Researcher: The target is a beta-hydroxyacyl-ACP dehydratase from Planctomycetota, possibly just one domain of it. The site is an exposed beta-strand edge, with the neighbouring sheet and helix.

Target sequence: MVGGWQVNHVSPEQLLPHRAPFLFIDNICQLGDGAVRATWTIRGDEDFLRGHFPDDAIIPGVLIGEALAQAAGIALTSLPGEGIGVRRPGFLAHINLRFHAPARPPCQIELSAKVSGGMGSLHQFDVTAHSQSERLASGILVLAVPPTTPAQT

Starting binder, an 88-residue minibinder: GFAFAFDPERNRLFIGVGNFMFLQEFPPGITEEDIEEILKNNIKQLSPEEREEVREALKEIIEEYGDDPDVPESVLFFLRLFYKLLSQ

A model of the two together, with the target as the first chain:
């Protein structure tokens, strides 16, 4: 079921308010029970690589953090009672990431986020980023859902 | 070393220490108690050596920017709380 099911046809645009060029998630591979596996493809010609660094393009760590925040936002939509398939605004509150290896384009980064806790309006996620099975980053991320924008949106 | 930045348009604090990145934002409805719980949970993820590295960086940031009028009170609150919790 999981590996063979419909190659998730829900697009990131249906679940997030982000749009190009700030939407990094290009495919959602698995989604359910507060967890997501998604991909971000970097070709090597993206504007954010200019000057980072001359003759050695490396994906900025802060952008990996942003991509993980988008993945966590998608995972949030899959929590029970959260209105699966409905766009849900979650605001970034906190990122704590350890970087294990640089990512060099061209590459595809696999982004994973899974709810690991929560407190009131806060949802905590364990997050990881990989490329070709190499761990690039790992840590935790917290999203806030304002009291006035629950699952009904 | 360390890197420290505050983006007023996003209300976003960035701290880079070694191979760690910390980003904090202050979305509507977030309380000081929420921030404290976030920090306590995050500190549990750090080794004793990593905690000391982050603590020293925060000390230096606070010494350099603690009296800077362009640094918002929310950022100073976050920095001092983080340092306090790491010093316990």

How do they meet?

Modeller: The binder's third strand pairs with the target's strand from Ala93 to Phe99, while its first helix lies across the target's sheet. All structures and outcomes here are computed predictions about that interface, not measurements.

Researcher: Substitutions are always in the binder. What does Phe78→Asp do, in the third helix?

Modeller: It underperforms the starting design in silico. Phe78 grazes target His94, whereas aspartate makes no lasting contact, and binder Asn42 stops resting against that histidine. The ring may help support this region.

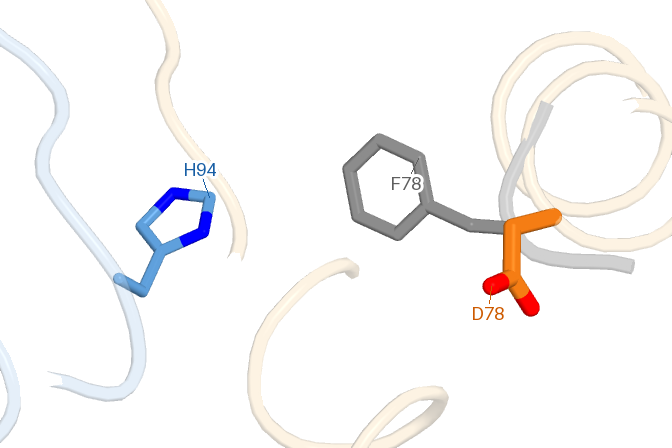
Phe78→Asp near target His94, with the old side chain gray, the new one orange and target residues blue. Throughout, dashed lines are the polar contacts of just the one model drawn; the text follows the consensus of the predictions, so the two can differ.

Researcher: And Met21→Leu/Leu23→Trp/Asn42→Tyr?

Modeller: In silico it underperforms badly, with no reliable placement on the target. In the baseline, binder Met21 and Leu23 pair with target Leu97 and Ile95, and binder Asn42 hydrogen-bonds to target His94 and Asn96. Two bulky rings might crowd this area, but no single substitution can be blamed.

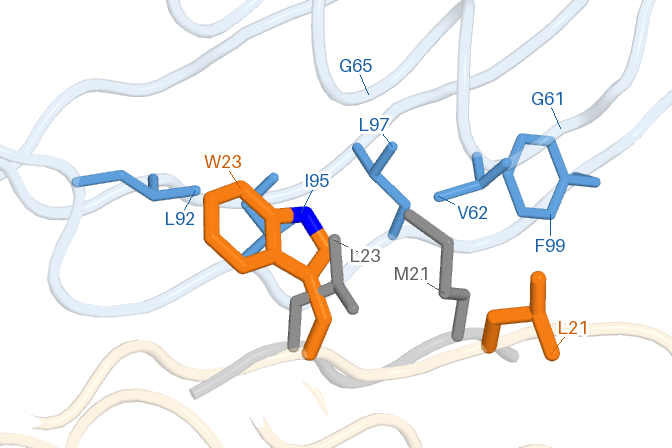
Met21→Leu/Leu23→Trp overlaid on the baseline pose, near target Val62, Ile95, Leu97 and Phe99.

Researcher: What about Pro27→Lys/Ile30→Val/Glu37→Gln?

Modeller: This variant underperforms in silico. Pro27, in the loop after the pairing strand, nestles against target Phe91, Ala93 and Ala144; lysine keeps only Phe91. Val30 also touches that ring, and Gln37 still meets target Met119. Compact proline plausibly suits the nonpolar patch better.

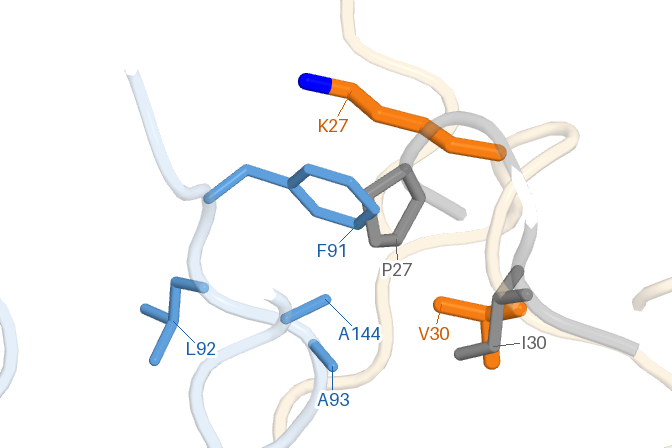
Pro27→Lys/Ile30→Val beside target Phe91, Ala93 and Ala144.

Researcher: How does Arg12→Gln/Phe20→His/Ile38→Gln fare?

Modeller: It underperforms heavily in silico, and its pose is uncertain. The baseline's Arg12 forms a salt bridge with target Glu66, its Phe20 lies against target Arg98, and its Ile38 contacts target His94, Leu122 and Val142. Losing the charge or the hydrophobic side chains could each matter.

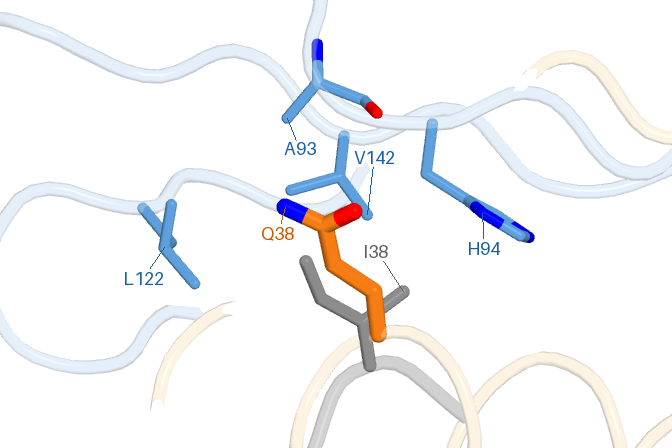
Ile38→Gln overlaid on the baseline pose, near target His94, Leu122 and Val142.

Researcher: And Asn42→Thr alone, in the first helix?

Modeller: It outperforms in silico and becomes the baseline. Threonine keeps the hydrogen bond to target His94 and still touches Asn96, though it leaves Ile140. Binder Phe20 gains contact with target Asn96 and Leu97. A compact polar side chain may let the strand settle closer.

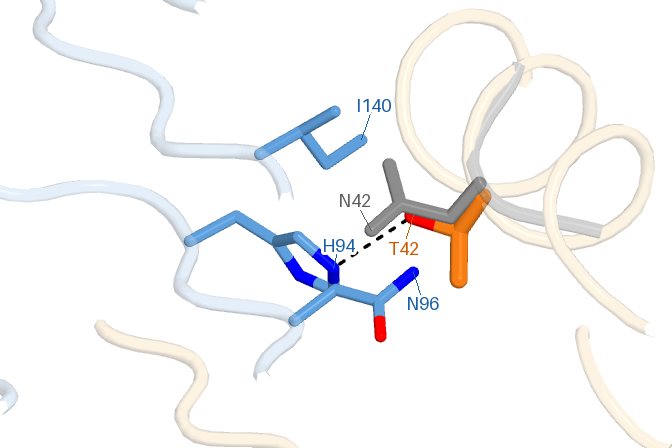
Asn42→Thr beside target His94, Asn96 and Ile140.

Researcher: What happens with Gln24→Met, in the pairing strand?

Modeller: The variant underperforms in silico. Glutamine hydrogen-bonds to target His94 and the backbone of Ala93, while methionine merely leans on them. Binder Leu23 gains a backbone bond, but binder Arg12 loses its salt bridge. The position seems to need glutamine's amide.

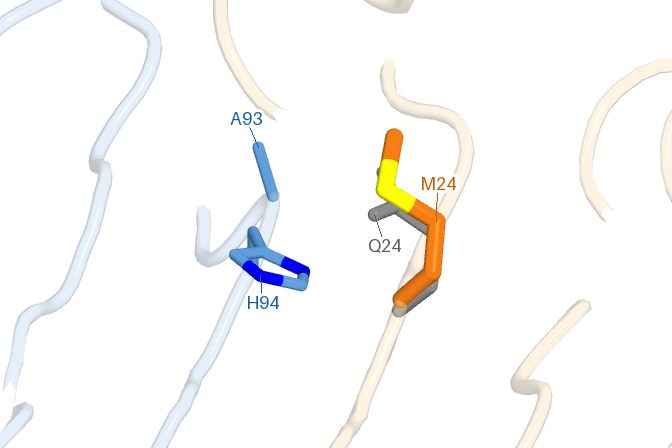
Gln24→Met beside target Ala93 and His94.

Researcher: And Asn19→Glu/Gln24→Met/Glu25→Asp?

Modeller: That also underperforms in silico. Binder Glu19 keeps the backbone pairing with target Phe99 and touches Arg98, but loses asparagine's additional bond to Phe99. Binder Asp25 remains paired with target Ala93. Met24 again forfeits its hydrogen bonds, which may suffice to explain the result.

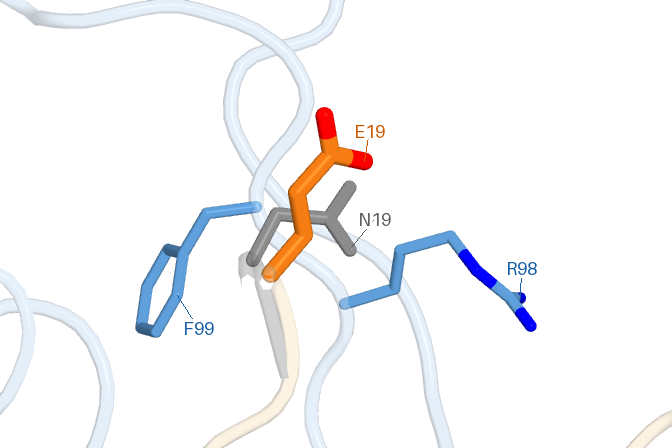
Asn19→Glu beside target Arg98 and Phe99.

Researcher: What of Arg12→Gln/Phe20→Val/Met21→Glu?

Modeller: It underperforms by a wide margin in silico, and no dependable pose emerges. Met21 normally sits among target Val62, Leu97 and Phe99, where a carboxylate would probably be costly. The variant also removes the charge facing target Glu66 and the ring covering Asn96 to Arg98, so the causes are entangled.

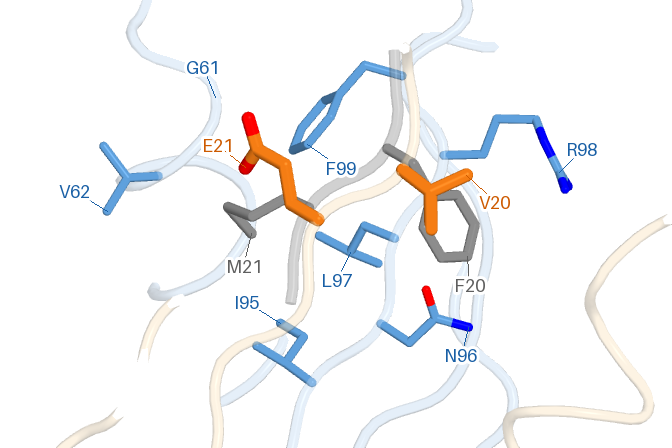
Met21→Glu/Phe20→Val near target Val62, Asn96, Leu97, Arg98 and Phe99.

Researcher: How about Asn19→Glu/Phe20→Arg/Glu37→Gln?

Modeller: In silico this outperforms the baseline, and all three substitutions carry forward. Arg20 adds a hydrogen bond to target Asn96 and lies against Arg98 despite their like charges. Glu19 stays paired with target Phe99, and Gln37 stays on Met119. Binder Thr42 and Gln45 lose some contact. The new bond may help, but this variant cannot isolate it.

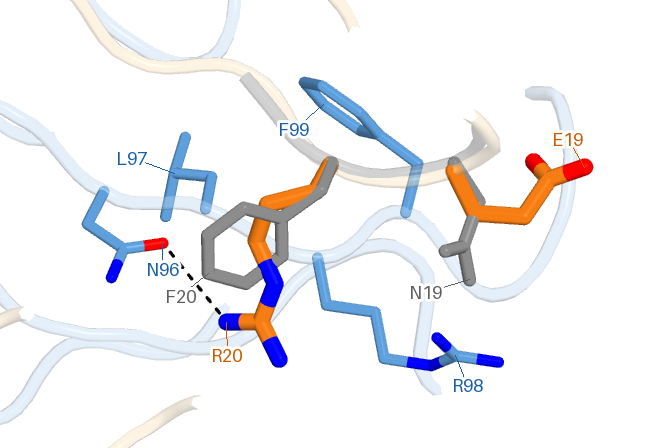
Phe20→Arg/Asn19→Glu beside target Asn96, Arg98 and Phe99.

Researcher: What does the reversal Glu19→Asn do?

Modeller: It roughly matches the baseline in silico, so Glu19 stays. Both residues pair with target Phe99 through the backbone, which probably matters more than either side chain.

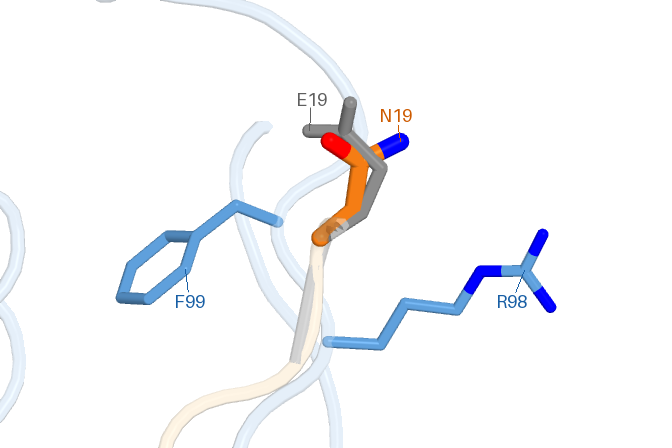
Glu19→Asn beside target Arg98 and Phe99.

Researcher: And Phe22→Gln/Asp34→Asn/Phe78→Val?

Modeller: The variant underperforms severely in silico, leaving its position on the target unresolved. In the baseline, Phe22 rests on target Asn96 and Asp34 on target Leu122, while Phe78 has no persistent target contact. Removing two rings might weaken the binder's own core, though that is inference.

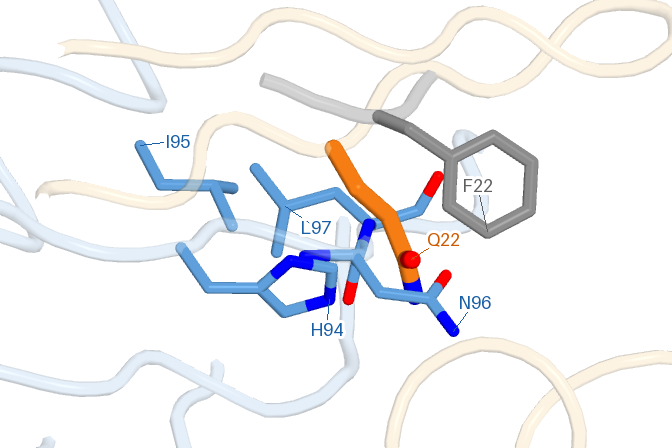
Phe22→Gln overlaid on the baseline pose, near target His94 and Asn96.

Researcher: What about Glu19→Asn/Gln37→Glu/Leu46→Met?

Modeller: It comes out about level in silico and is not kept. Asn19 regains its extra bond to target Phe99, Glu37 still touches target Met119, and Met46, like leucine, only brushes target Asn96. Binder Arg20 stops resting on target Arg98. With positions 19 and 37 reverted at little apparent cost, Arg20 looks the likeliest source of the earlier gain.

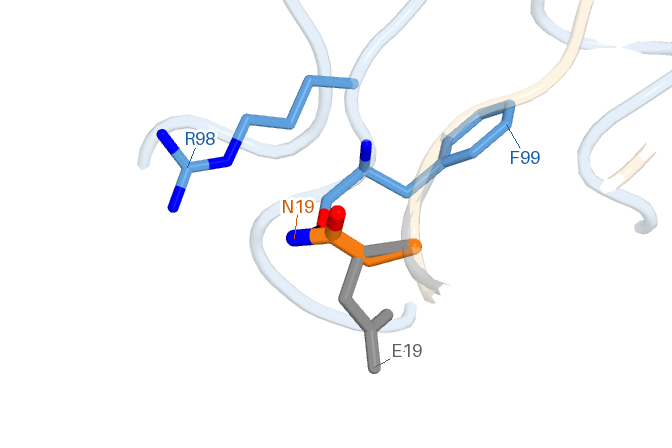
Glu19→Asn, in the combined variant, beside target Arg98 and Phe99.

Researcher: How does Gln24→Arg/Ile38→Thr/Asn41→Trp do?

Modeller: It underperforms sharply in silico. Trp41, in the first helix, spreads over target Gly118, Met119, Leu122, Gln124 and Val142, but gives up asparagine's hydrogen bond to Gln124. Arg24 and Thr38 both lose target His94, and binder Glu25 switches its backbone pairing from target Ala93 to Leu92. The extra surface apparently cannot offset these disruptions.

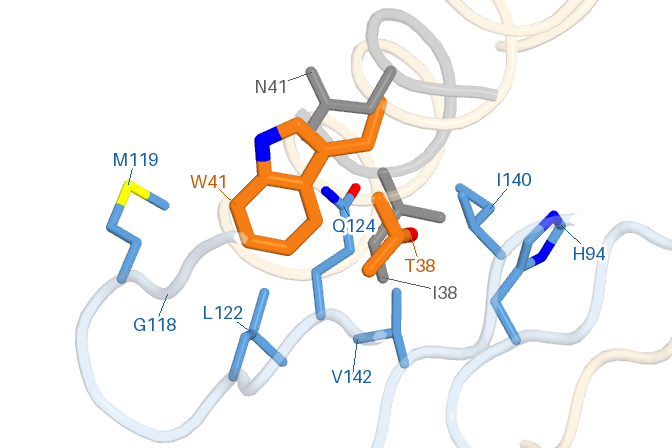
Asn41→Trp/Ile38→Thr among target His94, Met119, Leu122, Gln124 and Val142.

Researcher: And Pro27→Ala/Glu33→Arg/Glu50→Gln?

Modeller: In silico it greatly underperforms, and the binder shifts position. Alanine loses proline's hold on target Phe91, Ala93 and Ala144. Binder position 33 has no stable contact either way, and position 50 only skims target Arg98. Losing proline is the visible suspect, though the charge changes may contribute.

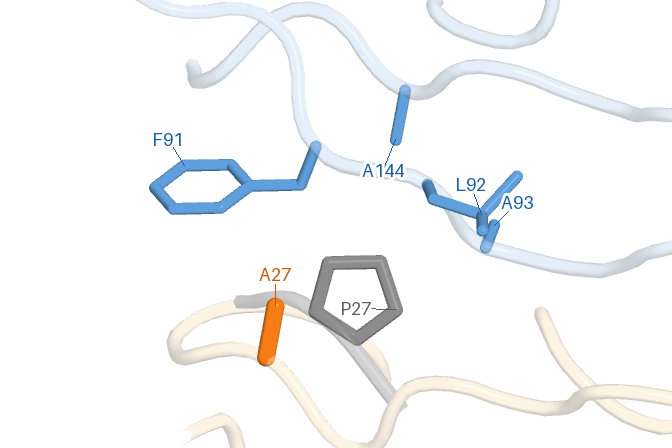
Pro27→Ala near target Phe91, Ala93 and Ala144.

Researcher: What about Arg10→Leu/Arg20→Lys/Glu33→Leu?

Modeller: This underperforms in silico. Lys20 only grazes target Leu97, losing arginine's bond to Asn96 and contact with Arg98. Neither leucine engages the target, whereas Arg10 lightly touched target Phe22. Positive charge alone seems insufficient at position 20, although the leucines could share responsibility.

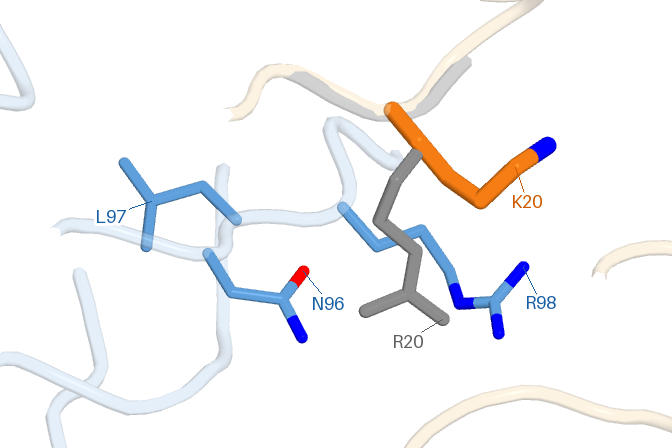
Arg20→Lys beside target Asn96, Leu97 and Arg98.

Researcher: Which design is best overall?

Modeller: The one carrying Asn19→Glu/Phe20→Arg/Glu37→Gln/Asn42→Thr. It far outperforms the start in silico, with a confidently predicted interface.

Final binder: GFAFAFDPERNRLFIGVGERMFLQEFPPGITEEDIEQILKNTIKQLSPEEREEVREALKEIIEEYGDDPDVPESVLFFLRLFYKLLSQ

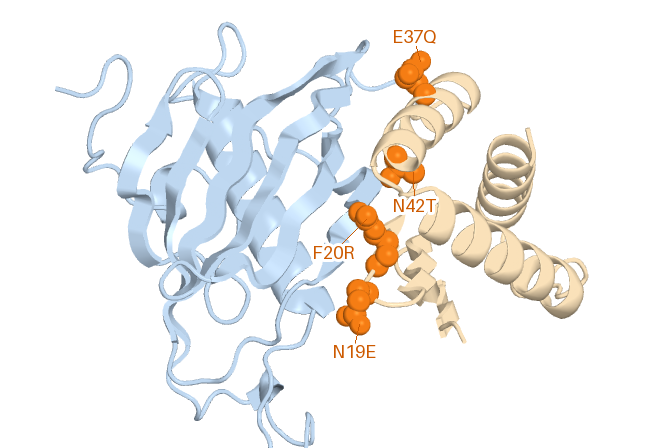
The final complex, with the target pale blue, the binder pale orange and side chains differing from the start as orange spheres.

Researcher: So what does this target want from a binder?

Modeller: The predictions favor backbone pairing of binder positions 19, 21, 23 and 25 with target Phe99, Leu97, Ile95 and Ala93. Around target His94 and Asn96, they favor hydrogen-bonding side chains: the binder's Gln24, compact Thr42 and probably Arg20.

Combined variants also suggest keeping the binder's nonpolar Met21 by target Val62 and Phe99, Pro27 by Phe91, and Ile38 by Leu122 and Val142, along with Arg12 opposite target Glu66. Binder positions 19 and 37 appear to accept either an acid or an amide.

They disfavor replacing Gln24 or exchanging Phe78 for an acid. Less certainly, they argue against charged or polar groups on the nonpolar patches, and against bulky rings at binder positions 23, 41 and 42.